# Editing a minibinder against a Planctomycetia protein

The target is a carboxypeptidase regulatory-like domain-containing protein from Planctomycetia. Its site is a surface of strands, bordered by loops and helical segments.

Target sequence: MRNLVCLLVLAQASFFLGCNSPASVDGVVPTKGTVNYQGQPVAGATVTFAPDGSGRASSGFTDENGHFEMTTLQPNDGAMPGKYKVLISKSEVVGALSHEESIAYMEKNGKEPTISIKESLPVKYKTAKSSDLTADVTEGGENDFTFDLAD

Starting binder, 64 residues: SKSGLNKEEREFYAEAQAILATYDDDKEEARRRFYILYDQYSERSENPQVLRAFLKEQLEILDQ

A model of the two together, with the target as the first chain:
């Protein structure tokens, strides 16, 4: 079984190539933060970094403590250095039915059920035109942003 | 009512927001990208009606 050592070396080379995947965007840096609203952490919010100029957007989702990590191409790989407008929203869906319930509703009523989106955060943070939130992601910086949302 | 988004709904919304933020004033290209994104997610989604609600919202923002 000493010949298996050569096979293990080849397998490790394959792992190394996979770990060094070029799928990541060149120059992304770890980027994270926290979202609060009226002094309370916001769980389940979507955070979008919209580039000011050329570049790629990145997104994150807040956990139960309001913490998020940014994703550009691979989970939690970060954001490209640069200046961003920051968009934050937490949407609740009202009136959605299960797949089976939706079929029954359509058979009975001849149309899809009405659903709506209820926003848990001020809508001014939802679009690039209205948001006043910004982030400056720097190479070598900590890139740990706190967004304290208010009405 | 449904209070949270599943993983696919969050990913769809995040990708739609990225299109809206980066379309470089080419609204027709952004609209095309929204429908392609919707098609990709709707065939995998248990609740495509949620994706349609987000799509409508994003298109309304685009047209402002």
């Amino acid at each position: 079984m000493r010949n298996l050592v050569c096979l293990l070396v080849l397998a490790q080379a394959s792992f190394f190539l996979g770990c060094n995947s070029p799928a990541s965007v060149d120059g992304v840096v770890p980027t994270k933060g926290t979202v609060n609203y009226q002094g309370q952490p916001v769980a389940g919010a979507t955070v979008t970094f919209a580039p000011d100029g050329s570049g790629r957007a990145s997104s994150g989702f807040t956990d139960e403590n309001g913490h998020f990590e940014m994703t550009t191409l691979q989970p939690n790989d970060g954001a490209m250095p640069g200046k961003y407008k920051v968009l934050i929203s937490k949407s609740e869906v009202v009136g959605a039915l299960s797949h089976e319930e939706s079929i029954a509703y359509m058979e009975k009523n001849g149309k899809e059920p009405t659903i709506s989106i209820k926003e848990s955060l001020p809508v001014k943070y939802k679009t690039a035109k209205s948001s006043d939130l910004t982030a400056d992601v720097t190479e070598g910086g900590e890139n740990d942003f706190t967004f304290d949302l208010a009405d | 009512s449904k209070s949270g988004l599943n993983k696919e709904e969050r990913e769809f919304y995040a990708e739609a927001q990225a299109i809206l933020a980066t379309y470089d004033d080419d609204k027709e290209e952004a609209r095309r990208r929204f429908y392609i994104l919707y098609d990709q997610y709707s065939e995998r989604s248990e609740n495509p009606q949620v994706l349609r609600a987000f799509l409508k919202e994003q298109l309304e923002i685009l047209d402002q």

All structures here are computed, and every binding outcome is a prediction from a modelled interface, not a measurement. Each step edits the running best binder, initially the starting design.

## The N-terminal loop and the contact helices

Step 1 is L5V. Binder Leu5, in the N-terminal loop, grazes target Ser91 and Val93. Within the binder, the change sharply decreases predicted affinity for the target. The variant has no reliable placement, which such light contacts do not explain.

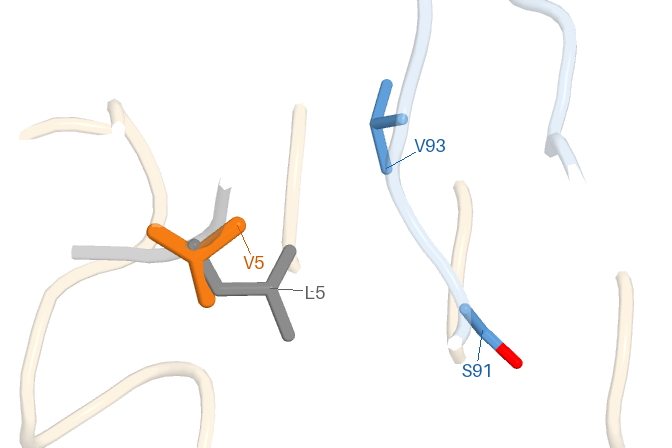
L5V beside target Ser91 and Val93, with the old side chain gray, the new one orange and target residues blue. Each close-up shows one of several predicted models, with close polar atoms joined by dashes; the description keeps to bonds found in a majority of the models.

Step 2 is F54V. Binder Phe54, in helix 3, rests against target Ser91 and Ile117. Introduced into the running best, the edit produces no net change in predicted binding and is not kept. Valine only brushes target Ile117, but new hydrogen bonds from binder Ser3 and Gln17 may offset the lost packing.

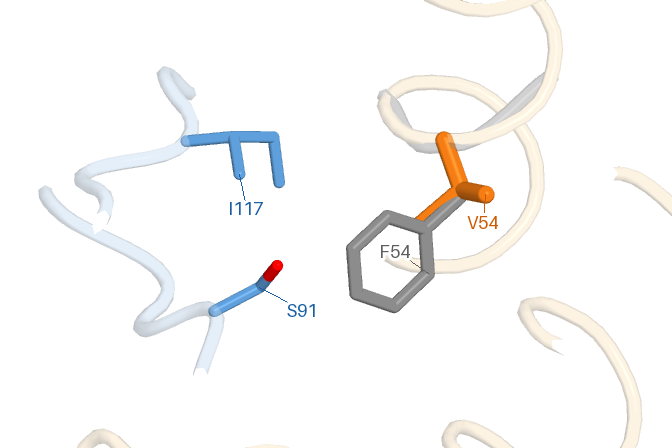
F54V beside target Ser91 and Ile117.

Step 3 logs Q17E, where binder Gln17 in helix 1 lies against target Leu87. Predicted affinity for the target: greatly worsened. No dependable complex emerges. Glutamate has nearly the same shape, so the likely cause is its negative charge or the loss of the amide's hydrogen-bond donor.

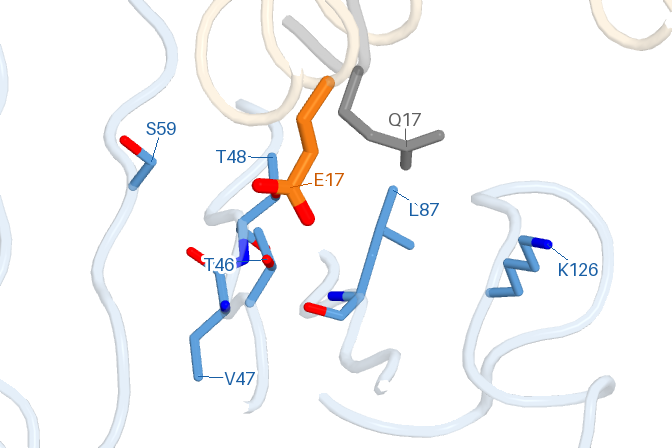
Q17E laid onto the earlier design's pose, near target Thr48, Leu87 and Lys126.

Step 4 is A53G. Binder Ala53, in helix 3, nestles against target Ile115 and Ile117. The change decreases the binder's predicted affinity. Glycine scarcely reaches either isoleucine, so removing the methyl group probably costs hydrophobic contact, and it may also loosen the helix.

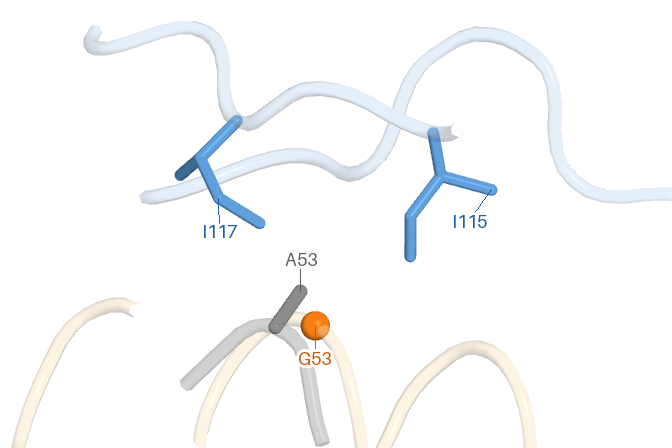
A53G beside target Ile115 and Ile117.

Step 5 combines L5V and T22W. Binder Leu5 grazes target Ser91 and Val93, while Thr22 in binder helix 1 touches target Pro51. The pair produces a large loss in predicted binding. The binder finds no convincing position, but L5V does this alone, so the tryptophan's effect is unknown.

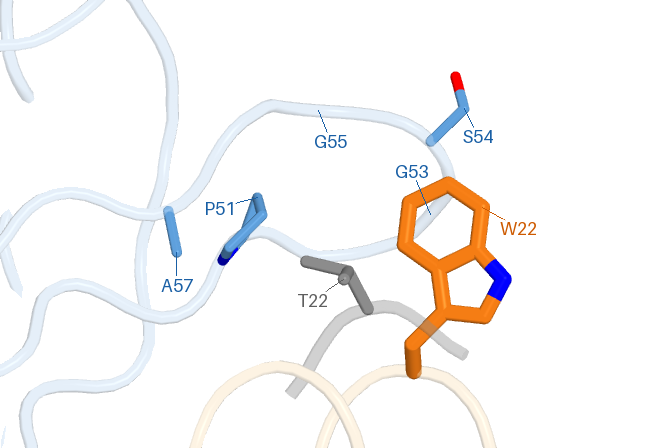
T22W near target Pro51, Gly55 and Ala57.

Step 6 logs S3R, where binder Ser3 in the N-terminal loop skims target Ser91 and Glu92. Predicted affinity: improved, making this the running best. Arg3 lies against target Val93, and their backbones hydrogen-bond. Binder Ser1 gains a backbone bond to target Gly95, and binder Lys2 a salt bridge to target Glu92. The terminus seems to settle along the target like an added strand, apparently outweighing binder Gln49's lost bonds to target Leu97 and Ser102.

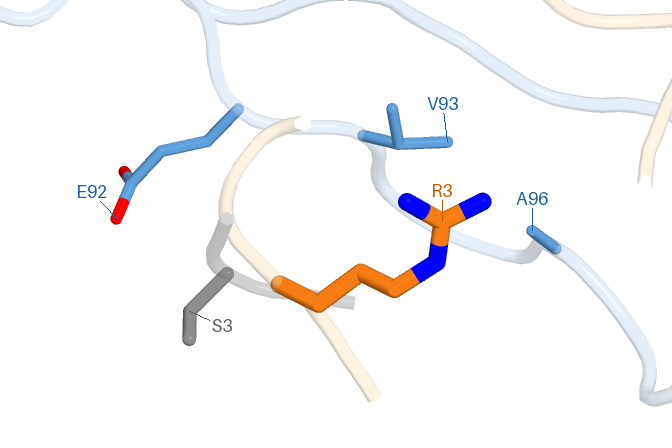
S3R beside target Glu92, Val93 and Ala96.

## Polar contacts around target Lys126 and Glu92

Step 7 combines Q17M and N47T. Binder Gln17 now touches target Thr48 and hydrogen-bonds to the backbone of target Lys126; binder loop residue Asn47 bonds to the backbone of target Leu97. Together the changes decrease predicted affinity. The pose shifts, Met17 meets target Leu87 and Lys126, and Thr47 has no lasting contact. Either lost hydrogen bond could be responsible.

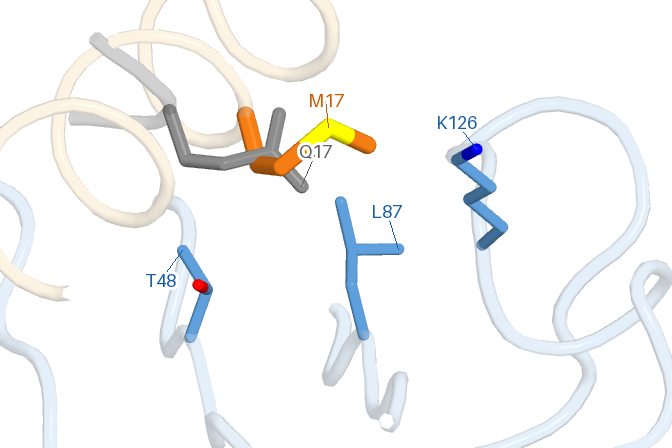
Q17M beside target Thr48, Leu87 and Lys126.

Step 8 combines S1Q and E57Y. Binder Ser1 bonds to target Gly95, while Glu57 in binder helix 3 forms a salt bridge with target Lys126 but sits near the like-charged target Glu119. Introduced into the running best, the pair produces no net change in predicted binding and is dropped. Gln1 keeps the backbone bond. In a shifted pose, Tyr57 contacts target Ile117, Glu119 and Lys126 and hydrogen-bonds to Glu119, perhaps compensating for the salt bridge.

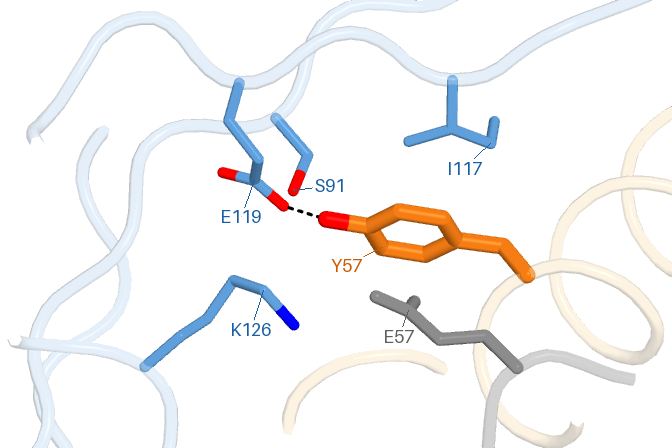
E57Y among target Ser91, Ile117, Glu119 and Lys126.

Step 9 logs D24E with E57Y. Binder loop residue Asp24 has no regular partner, and binder Glu57 pairs with target Lys126. Predicted affinity: maintained, and neither edit is carried forward. The pose shifts again, with Glu24 reaching target Ala128 and Lys129, and Tyr57 hydrogen-bonding to target Glu119 and Lys126. These additions appear only to balance the lost contacts, including the salt bridge.

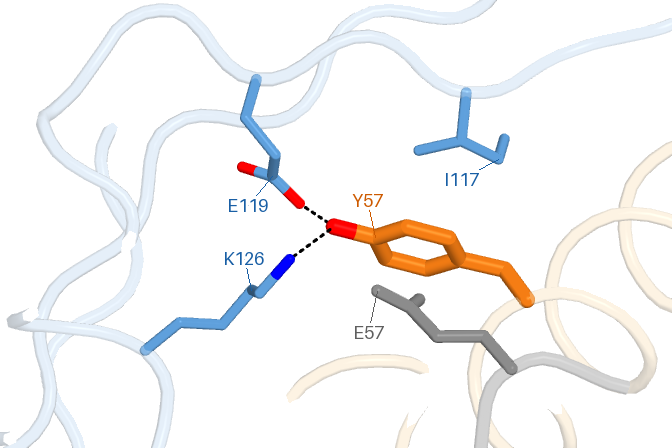
E57Y beside target Ile117, Glu119 and Lys126.

Step 10 is K2I. Binder Lys2 lies against target Glu92 and Val94 and forms a salt bridge with the former. The change does not appreciably alter predicted affinity, so lysine stays. Isoleucine touches both residues without the charge, suggesting that this salt bridge adds little.

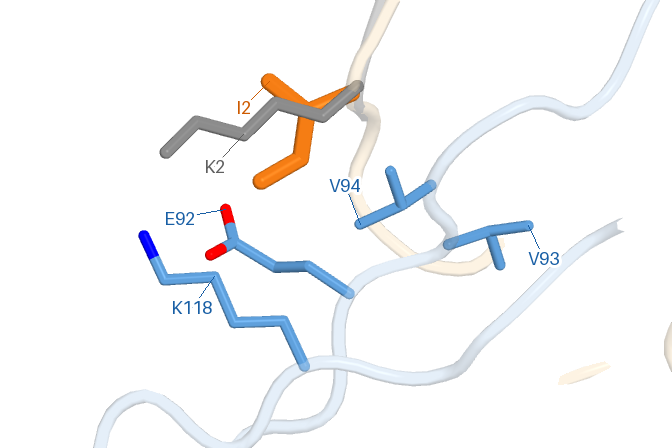
K2I near target Glu92, Val93, Val94 and Lys118.

## Helix 1 and the adjoining loop

Step 11 combines A18R and D24E. Binder Ala18, in helix 1, just reaches target Ala57, while binder Asp24 makes no persistent contact. Introduced into the running best, the pair produces a large gain in predicted binding, and both edits are carried forward. Arg18 stretches across target Ala57, Ser58, Ser59 and Thr72, hydrogen-bonding to the backbones of Ala57 and Thr72. Arginine's long chain and several donors suit backbone carbonyls beyond alanine's reach. Glu24 remains unengaged, so Arg18 is the likelier source of the gain, although it is never tested alone.

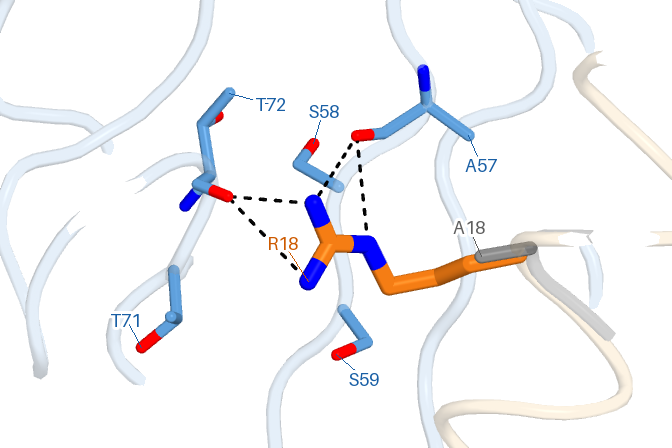
A18R among target Ala57, Ser58, Ser59, Thr71 and Thr72.

## The C-terminal half of helix 3

Step 12 logs F54I with I61T. Binder Phe54 rests against target Ser91 and Ile117, and binder Ile61 against target Thr127. Predicted affinity: worsened. Ile54 retains only target Ile117, and Thr61 merely skims target Lys126 and Thr127. Thinner packing is a plausible cause. The earlier tolerance of F54V points toward position 61, but the edits are not separated.

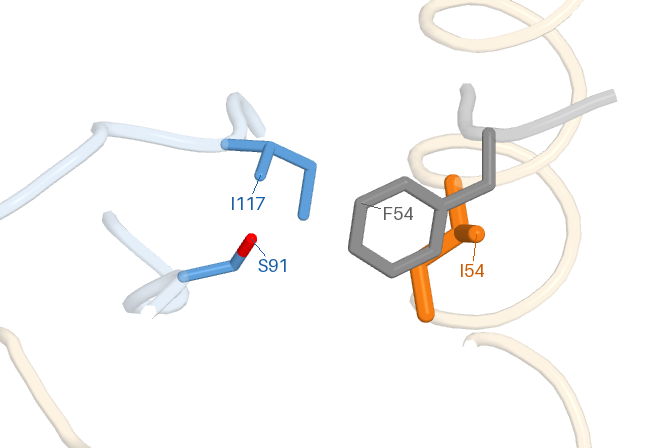
F54I beside target Ser91 and Ile117.

Step 13 is E57Y alone. Binder Glu57 still pairs with target Lys126, close to target Glu119. Within this binder, the change decreases predicted affinity. Tyr57 leans on target Ile117 and bonds to target Glu119, but the salt bridge disappears, as does binder Gln17's bond to target Lys126. That second loss is absent in steps 8 and 9, which may explain why tyrosine is tolerated there.

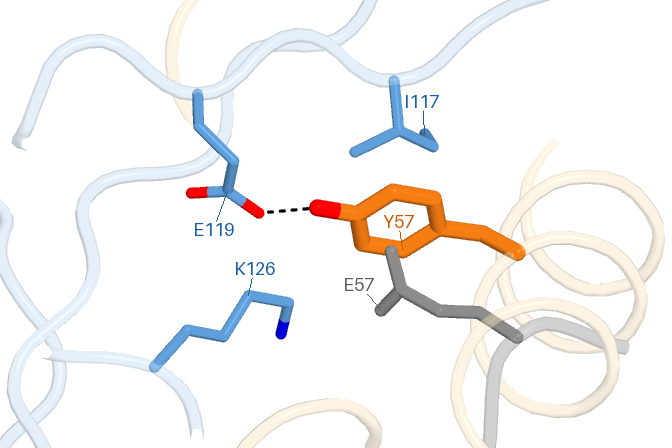
E57Y beside target Ile117, Glu119 and Lys126.

Step 14 returns to S1Q with E57Y, where binder Ser1 bonds to target Gly95 and binder Glu57 pairs with target Lys126. In the present running best, the pair produces a loss in predicted binding. Gln1 preserves its backbone bond, and Tyr57 sits as in step 13, making tyrosine the probable cause. Binder Gln17 keeps its bond this time, so the contacts do not fully explain the contrast with step 8.

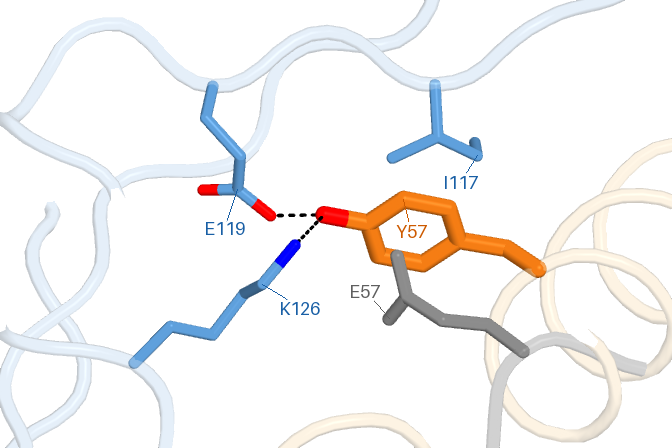
E57Y with target Ile117, Glu119 and Lys126.

## Contacts around target Phe61 and Val93

Step 15 logs R10Q with V50E. Arg10 in binder helix 1 lies against target Phe61, and Val50 in binder helix 3 against target Val93. Predicted affinity: greatly worsened. The variant cannot be placed with confidence. A carboxylate beside hydrophobic side chains is probably costly, but losing the arginine could matter as much.

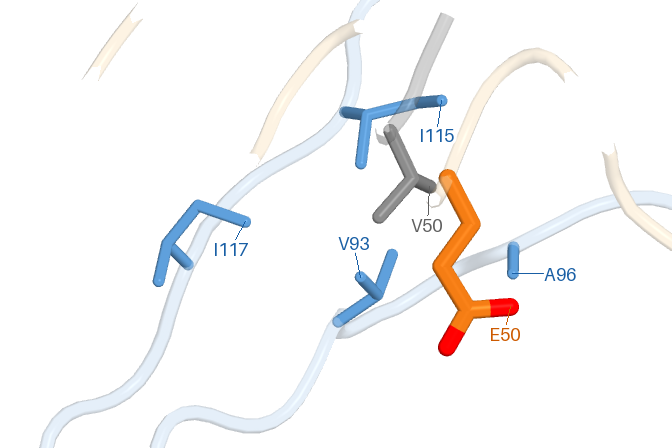
V50E near target Val93, Ala96, Ile115 and Ile117.

Step 16 combines E46A and V50I. Binder loop residue Glu46 brushes target His99, and binder Val50 touches target Val93. The changes decrease the binder's predicted affinity. Ala46 keeps the faint contact, while Ile50 additionally reaches target Ile115. Binder Ala53 loses target Ile117, and binder Arg18 its bond to target Ala57. The extra bulk may disturb the fit, though E46A could also contribute.

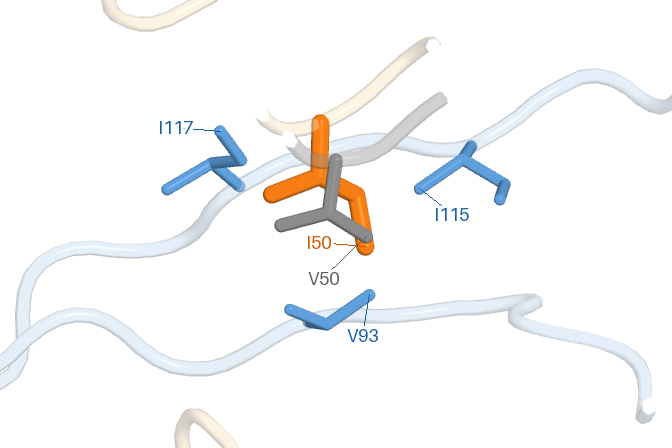
V50I beside target Val93, Ile115 and Ile117.

Step 17 is R10V, where binder Arg10 lies against target Phe61. Introduced into the running best, it produces a large loss in predicted binding. Valine still touches the ring, while binder Gln17 loses its bond to target Lys126. Arginine may offer reach or a cation–π attraction that valine lacks, but the contacts alone do not explain so large a drop.

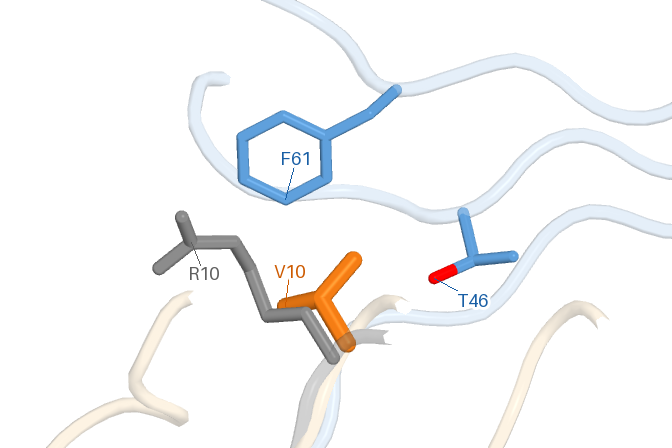
R10V beside target Thr46 and Phe61.

Step 18 logs K2I again, with binder Lys2 touching target Val94 and salt-bridged to target Glu92. Predicted affinity: maintained, and the edit is not kept. Isoleucine touches both residues, again suggesting that the charge is dispensable. Binder Gln17's bond to target Lys126 vanishes here too, so that loss alone is unlikely to explain steps 13 or 17.

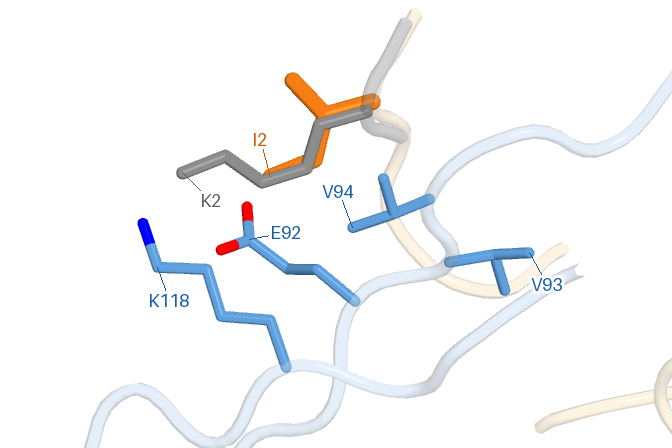
K2I near target Glu92, Val93, Val94 and Lys118.

## The whole interface

The best design comes from step 11 and carries S3R, A18R and D24E. Its interface is modelled with confidence, and its predicted binding is far better than that of the start.

Final sequence: SKRGLNKEEREFYAEAQRILATYEDDKEEARRRFYILYDQYSERSENPQVLRAFLKEQLEILDQ

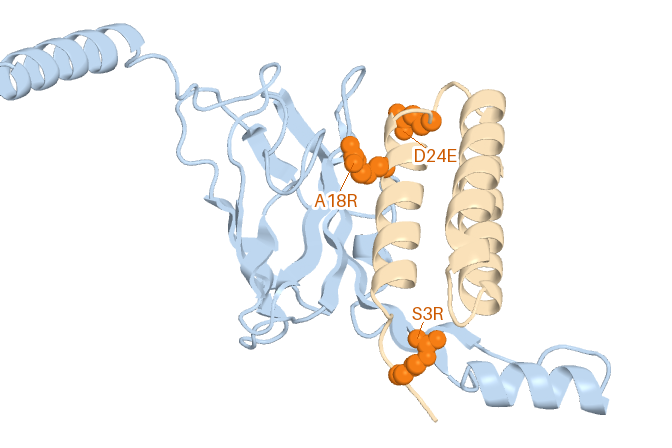
The final complex, with the target pale blue, the binder pale orange and the side chains changed by S3R, A18R and D24E as orange spheres.

On binder helix 1, the predictions favor arginine at 10 against target Phe61, a neutral amide at 17 near target Thr48, and arginine at 18 reaching the backbone of target Ala57 and Thr72. Binder Tyr13 bonds to target Ser89 but is untested. In the N-terminal loop, they favor arginine at 3, with backbone pairing to target Val93, and leucine at 5, while position 2 accepts lysine or isoleucine.

On binder helix 3, they favor compact hydrophobic residues, valine at 50 and alanine at 53, facing target Val93 and Ile117, and glutamate at 57 opposite target Lys126. Position 54 tolerates valine in the starting design.

The predictions argue against L5V, R10V, Q17E, A53G and, in the final design, E57Y. They also disfavor Q17M with N47T, F54I with I61T, R10Q with V50E, and E46A with V50I, although the share of each edit within these pairs is unresolved.